The binder covers a stretch of strand and loop on the DNA primase/polymerase bifunctional N-terminal domain-containing protein from Streptomyces, where exposed valine and phenylalanine side chains lie among charged ones. All structures and binding outcomes here are computed predictions, and none has been tested in an assay.

Target sequence: MRVDQQARVPAELTSRPRWVRHKDKVPLRTDGRFASVKDPSSWSDFPAVAASRTGDGIGFVLTAGDGIVVLDLDHAVEDGRVLPWAQAIVDQLPPTYMERGRSGTGLHLWFRGAVPHGRRIRRGELAVEVYSDRRYMIVGDRVPGTPLSLAELPDAAGLVASL

Starting 83-residue minibinder: DLEEFRRALLAEGFTEREADLMVRFLRKMLERRRRRRHDDDDDDYWYDSDYYDDPYRLYKLLQSLPGFERFQALFERFFFRDR

Predicted starting complex, target first:
Amino acid sequence: MRVDQQARVPAELTSRPRWVRHKDKVPLRTDGRFASVKDPSSWSDFPAVAASRTGDGIGFVLTAGDGIVVLDLDHAVEDGRVLPWAQAIVDQLPPTYMERGRSGTGLHLWFRGAVPHGRRIRRGELAVEVYSDRRYMIVGDRVPGTPLSLAELPDAAGLVASL
Amino acid sequence: DLEEFRRALLAEGFTEREADLMVRFLRKMLERRRRRRHDDDDDDYWYDSDYYDDPYRLYKLLQSLPGFERFQALFERFFFRDR
Repeated sequence: MRVDQQARVPAELTSRPRWVRHKDKVPLRTDGRFASVKDPSSWSDFPAVAASRTGDGIGFVLTAGDGIVVLDLDHAVEDGRVLPWAQAIVDQLPPTYMERGRSGTGLHLWFRGAVPHGRRIRRGELAVEVYSDRRYMIVGDRVPGTPLSLAELPDAAGLVASL
Repeated sequence: DLEEFRRALLAEGFTEREADLMVRFLRKMLERRRRRRHDDDDDDYWYDSDYYDDPYRLYKLLQSLPGFERFQALFERFFFRDR
């Protein structure tokens, strides 16, 4: 099966067996049964999820020890433009792999790094979440022009605390 | 509606005990979905390990029952139903 919509996924992600399908935010196995971000036996390798048509798309499960952290800038895009608060965050960080969220209004920035816990920060328009464990992130809508690699973010926790 | 789902399960030939478990699973999944809308998150959600483990453990139990495929199909019609 062709994976043209998935062709721009970093090899660092596609080489790991952390993949699920999903429908209406519920993680799924390729056979349509429910998966869990807490049950690795319910995950698949990338070729399997790319070949499957189950559900609405694919996702990658973040798990402690993989050294991957994602910043989710919620409601960061309006009318196709990145809002000033979100652009300010993006501009302060190393260029890295970016995905749009399911609705097209969120931005997901992927880095090498970790945080001790998931965090949600909301202040005015600013809405940032950060995850490195026990969460899946949708994959399939890369922001054009961004790297096909994950930049280092060695002090992700400090960044989150400074917001 | 949970009662409508229960009646549909019994019509498919599940026992009352099986139907009770399956209704409990649908209830838990609906409560989970309602929480996400209340939190106003649009793309992603945080899985509370205790909350998610409870429905998932029950789901794994249900997978061992004869007729799981019929349950799954019926569950999806009720859970993913448009409103």

Each candidate is made from, and compared with, the incumbent, the best design so far. Mutations are always in the binder, and target residues are identified as such.

Candidate 1 is M29L+D43K+Y45S+Y59F. M29 in helix 2 rests on target V26, loop residues D43 and Y45 lie by target K25, and Y59 in helix 3 contacts target F34 and hydrogen-bonds to its backbone. Predicted affinity falls sharply. No reliable pose emerges, so the lost Y59 hydroxyl is only one possible cause.

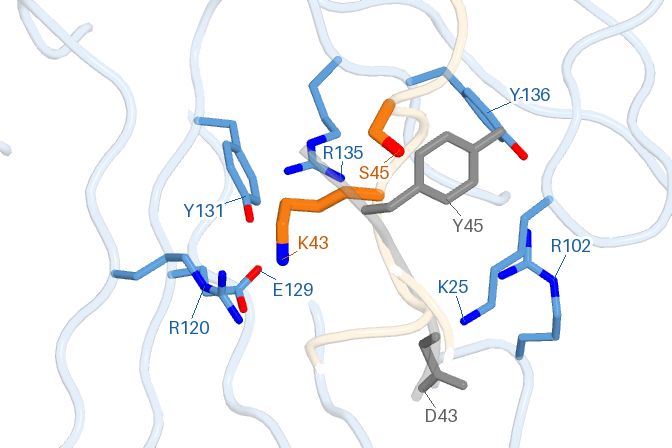
D43K and Y45S on the incumbent's pose near target K25 and Y136, with old side chains gray, new ones orange and target residues blue. Dashes in these pictures mark polar contacts in a single prediction; the text follows the consensus of the predictions, so the two can differ.

Candidate 2, Y45S+W46V+F68L, changes Y45, its uninvolved neighbour W46, and F68, which lies against target R33 from helix 4. The modelled interface deteriorates greatly. In a shifted pose, S45 hydrogen-bonds to target E129 and V46 pairs backbones with target Y136. L68 only grazes target R33, which also loses its bond to binder Q63, perhaps outweighing those gains.

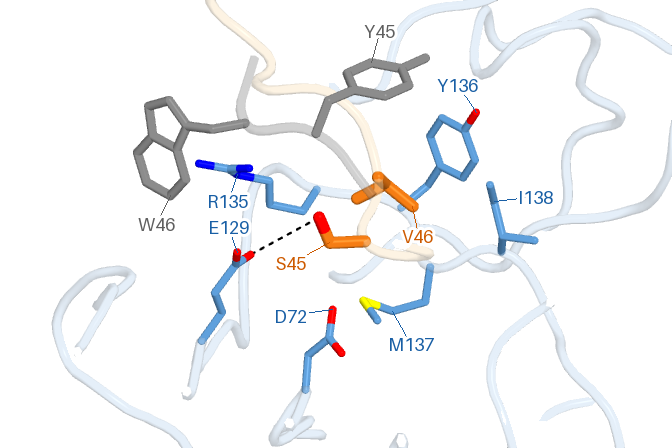
W46V and Y45S near target E129 and Y136, with the old binder overlaid on the new pose.

In candidate 3, D53Q+F68Q+E69K, D53 has no lasting contact, while F68 and the salt-bridging E69 both hold target R33. The predicted effect is strongly negative. The binder cannot be placed confidently, plausibly because the arginine loses its aromatic partner and faces a like charge.

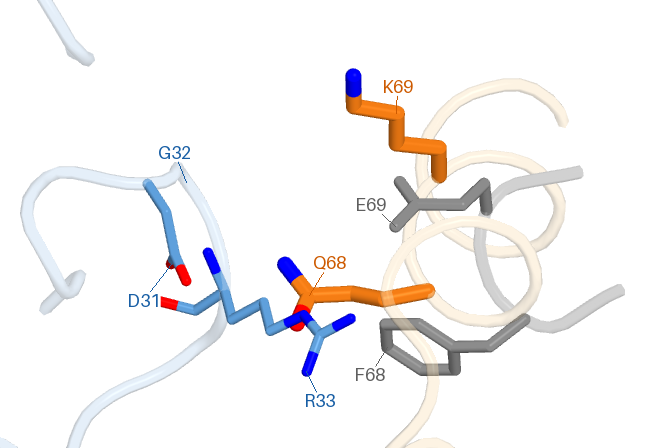
F68Q and E69K on the incumbent's pose beside target R33.

Candidate 4, D43Q+D44E+Y45L+Q63E, alters three loop residues near target K25, along with Q63, which hydrogen-bonds to target R33. Predicted affinity is essentially unchanged, and the incumbent stays. L45 meets target K25 and V26, and E63 forms salt bridges with target R29 and R33. Binder K60 loses its bridge to target D39, so gains and losses may cancel.

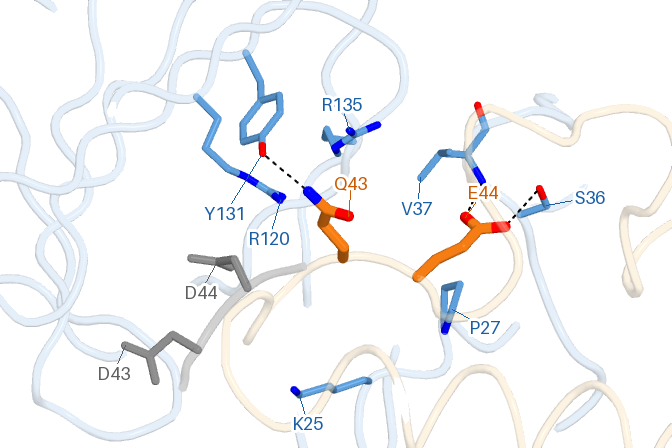
D44E and D43Q near target P27, V37 and R135, with the old binder overlaid on the new pose.

Candidate 5 carries R36H+Y45V+Y59D. Loop residue R36 bonds to the backbone of target D24 and, like Y45, leans on target K25, while Y59 holds target F34. Predicted affinity falls steeply, leaving no dependable pose. Histidine lacks arginine's reach and aspartate offers no aromatic face, and either could matter.

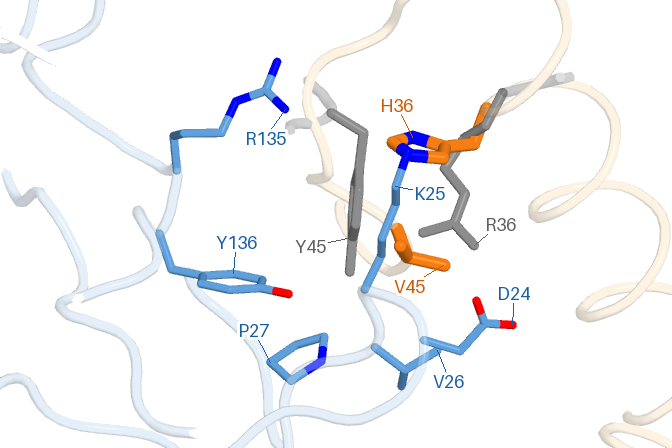
Y45V and R36H on the incumbent's pose near target D24 and K25.

Candidate 6, D43K+Y45S+W46V+Y59F, changes the two loop residues by target K25, the free W46, and Y59 at target F34. The modelled interface deteriorates severely, with no trustworthy pose. M29 is intact here, which points toward the mutations shared with candidate 1 without separating them.

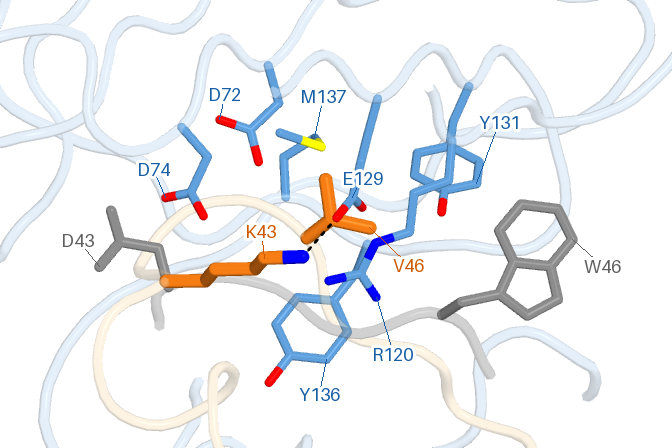
D43K and W46V near target D74, E129 and Y136.

Of the positions in candidate 7, D42N+Y52V+D53N+F80L, only F80 in helix 4 steadily touches the target, at K23 and D24. The predicted effect is negative. The pose moves and N42 hydrogen-bonds to target D72 and R135, but V52 and N53 remain unengaged. L80 keeps only target K23, suggesting that leucine covers this edge less well.

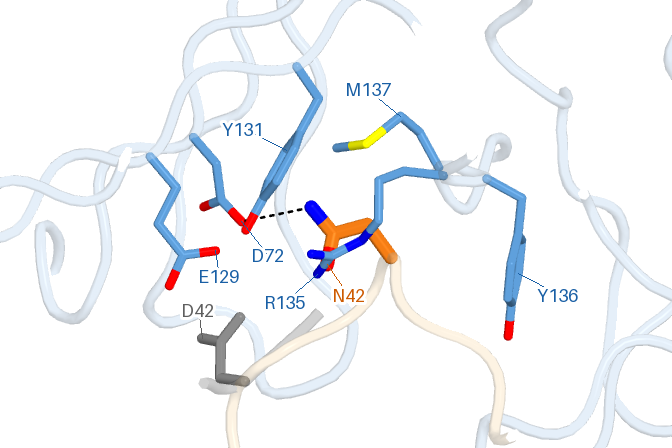
D42N near target D72 and R135, with the old binder overlaid on the new pose.

Candidate 8 is R32F+D43K+W46V+D48A. D43 brushes target K25, and the others have no stable contact. Predicted affinity rises, and this becomes the incumbent. The pose shifts, with K43 forming salt bridges to target D74 and E129, and V46 nestling against target K25, Y136 and I138 while pairing backbones with Y136. Binder D44 reaches target G101 and H108, whereas F32 and A48 make only glancing contact. A better seated loop is the likely reason, although D43K and W46V also appeared in candidate 6 and evidently depend on context.

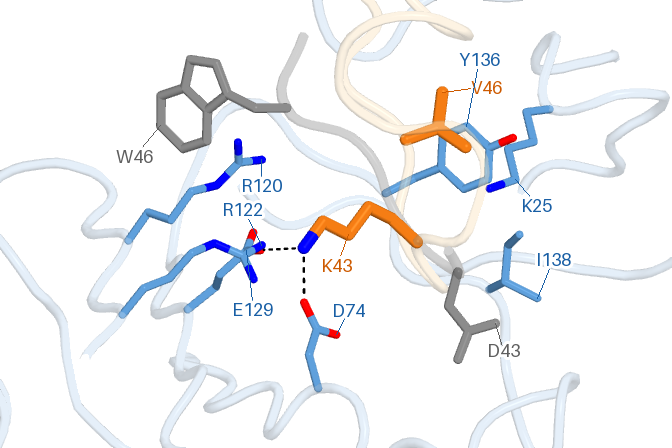
D43K and W46V near target D74, E129, Y136 and I138.

Candidate 9 adds Y45D+S49A+Y59F+R83N. Y45 now lies among target D72, Y131 and M137 and hydrogen-bonds to target R120 and E129. S49 skims target K38, Y59 holds target F34, and terminal R83 rests on target K23 and D24. The predicted effect is heavily negative. In the altered pose D45 retains only target Y131, F59 loses the backbone bond, N83 disengages and binder K43 loses its salt bridges. An acid probably suits the carboxylates around position 45 poorly.

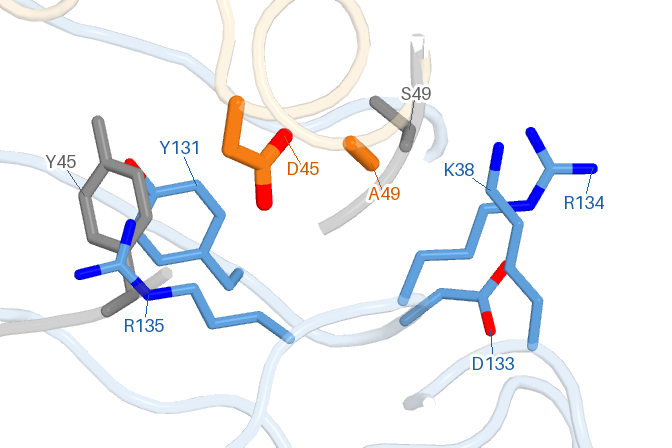
Y45D and S49A near target Y131 and K38, with the old binder overlaid on the new pose.

In candidate 10, M29L+R36A+D39R+Q72L, M29 spans target V26 and F34, R36 pairs with target D24, binder D39 grazes target R120, and Q72 bonds to the backbone of target G32. The modelled interface deteriorates. L29 reaches only F34, A36 and L72 lose contact, and R39 approaches the like-charged R120. A new bridge from binder R33 to target D24 apparently cannot compensate.

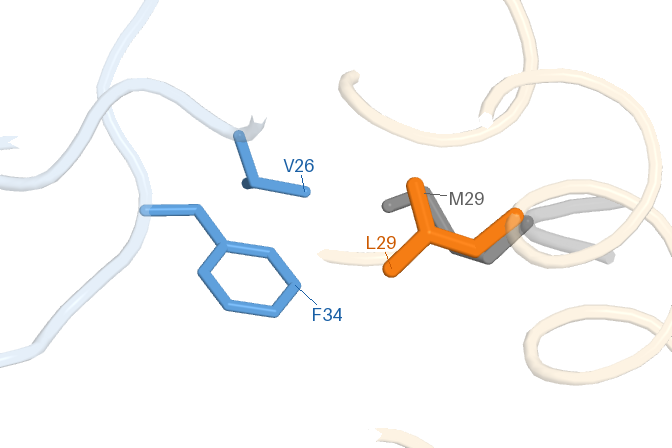
M29L beside target V26 and F34.

Candidate 11, D53G+F79Y+R83M, replaces D53, now salt-bridged to target K38, F79 on target V26, and R83 by target K23 and D24. Predicted affinity falls. Y79 keeps V26 and M83 keeps D24, but G53 touches nothing and binder Y52 loses target V26, P27 and A35. Glycine may loosen helix 3 as well as removing the charge pair.

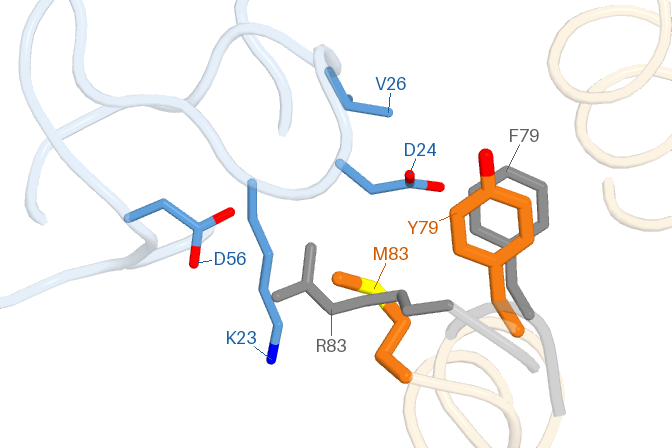
R83M and F79Y near target K23, D24 and V26.

Candidate 12 is R33K+Q72R+F75L+E76R. Binder R33 is marginally in contact with target D24, Q72 and E76 adjoin target G32, and F75 sits on target F34. Predicted affinity falls a long way, and no convincing pose is found. Added positive charge near target R33, or thinner cover for F34, could be responsible.

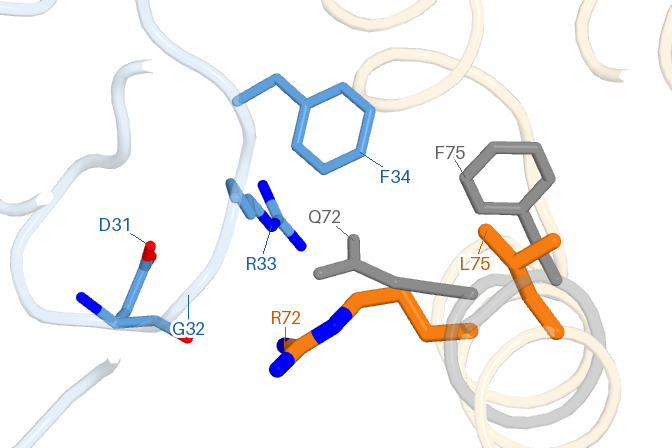
Q72R and F75L on the incumbent's pose near target G32, R33 and F34.

Candidate 13, Y45F+F68E+R83F, involves Y45 with its bonds to target R120 and E129, F68 on target R33, and R83 at target K23 and D24. The predicted effect is negative. F45 extends to target L62 and V70 but makes no hydrogen bonds, and F83 detaches. E68 pairs with target R33, seemingly too little to offset these losses.

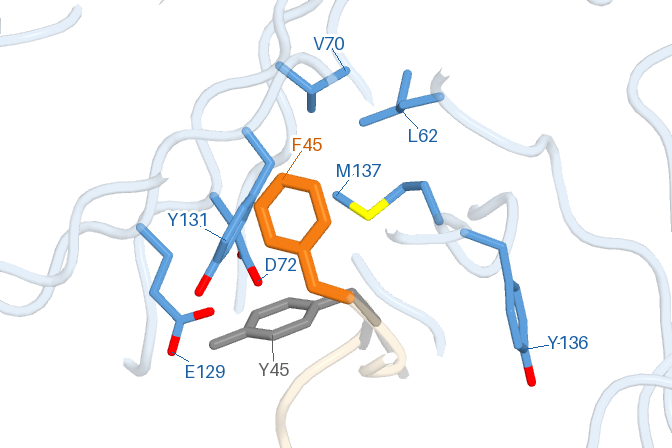
Y45F among target L62, V70, E129 and Y131.

Candidate 14 carries D1M+L10I+E76D. Neither terminal D1 nor L10 in helix 1 engages the target, and E76 just reaches target G32. The modelled interface improves, making this the incumbent. M1 and I10 remain out of contact, D76 grazes target F34, and binder R33 gains a salt bridge to target D24. That bridge also appeared in candidate 10, so the contacts do not fully explain the gain.

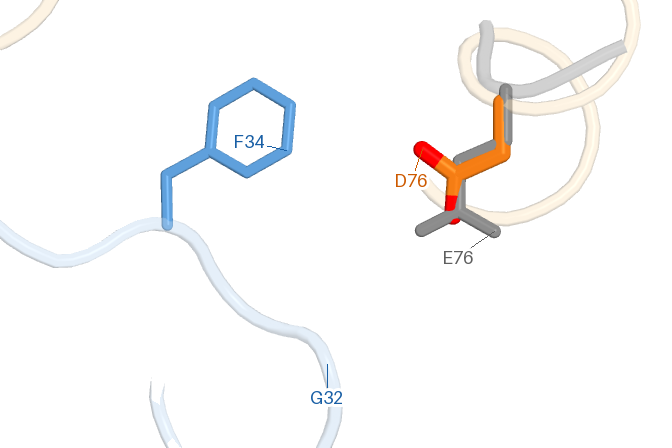
E76D near target G32 and F34.

Candidate 15 is K43L+Y45F+F79M+R83K. In this incumbent, K43 has no steady partner and Y45 only skims target K25 and the Y136 strand, while F79 covers target V26 and R83 pairs with target D24. Predicted affinity falls markedly. L43 lies against target D74 and E129, and F45 reaches target L62 and V70. M79 leaves V26, and K83 trades the salt bridge for proximity to the like-charged target K23, both plausible costs.

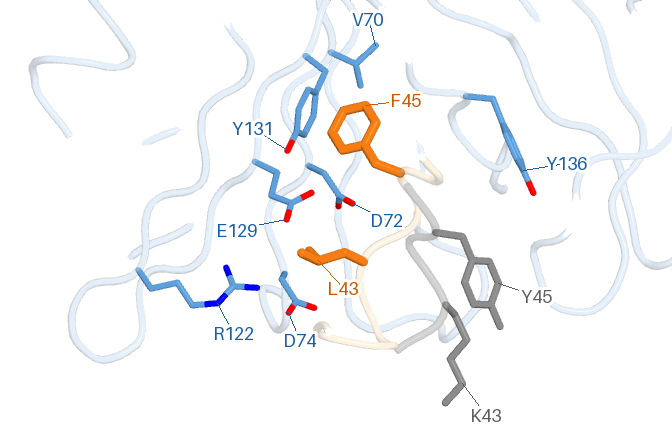
Y45F and K43L near target V70, D74 and E129, with the old binder overlaid on the new pose.

In candidate 16, M29L+R36N+Y47P, M29 bridges target V26 and F34, R36 holds target D24 and K25, and loop residue Y47 brushes target R134 and R135. The modelled interface deteriorates. L29 again misses V26, N36 loses the salt bridge, and P47 scarcely meets target R120. Shorter side chains probably cost reach, and proline may distort the loop, since binder D44 loses its bond to target H108.

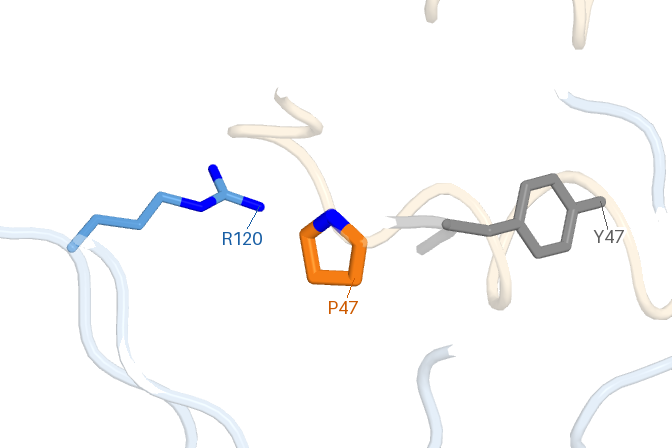
Y47P near target R120, with the old binder overlaid on the new pose.

The best design is candidate 14, which differs from the start by D1M+L10I+R32F+D43K+W46V+D48A+E76D. Its predicted affinity is far higher, and its interface is modelled with confidence.

Final sequence: MLEEFRRALIAEGFTEREADLMVRFLRKMLEFRRRRRHDDDDKDYVYASDYYDDPYRLYKLLQSLPGFERFQALFDRFFFRDR

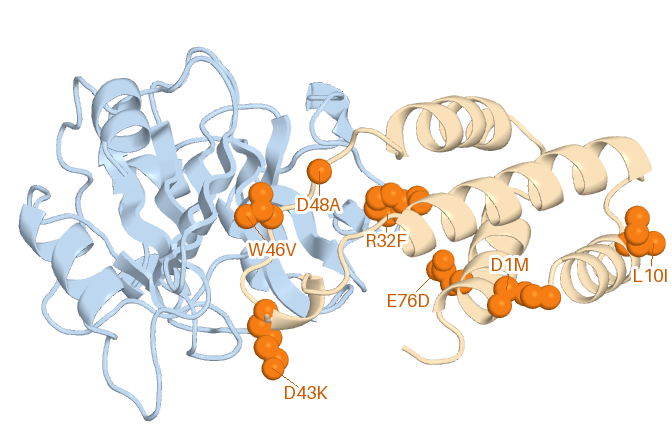
The final complex, with the target pale blue, the binder pale orange and side chains that differ from the start as orange spheres.

The predictions favor covering target V26 and F34 with large hydrophobic side chains: binder F25, M29, Y52, F75, F79 and F80. They favor tyrosines at binder positions 52, 56 and 59, where they both pack and hydrogen-bond, to the target A35 backbone, D39 and the F34 backbone respectively. Around this core, charges are complementary. Binder R33, R36 and R83 pair with target D24, D53 with target K38, K60 with target D39, and E69, assisted by the F68 ring, with target R33. In the loop, binder D42 and D44 hydrogen-bond to target H75 and H108. K43 and V46 arrived with a predicted gain but keep no firm contact in the final model.

Because mutations always came in groups, the cautions are inferences. The predictions disfavor leucine at binder position 29, replacing R36, Y59, F68, F79 or R83, and placing positive charge near target R33. New loop contacts generally do not make up for weakening the helical core and its salt bridges.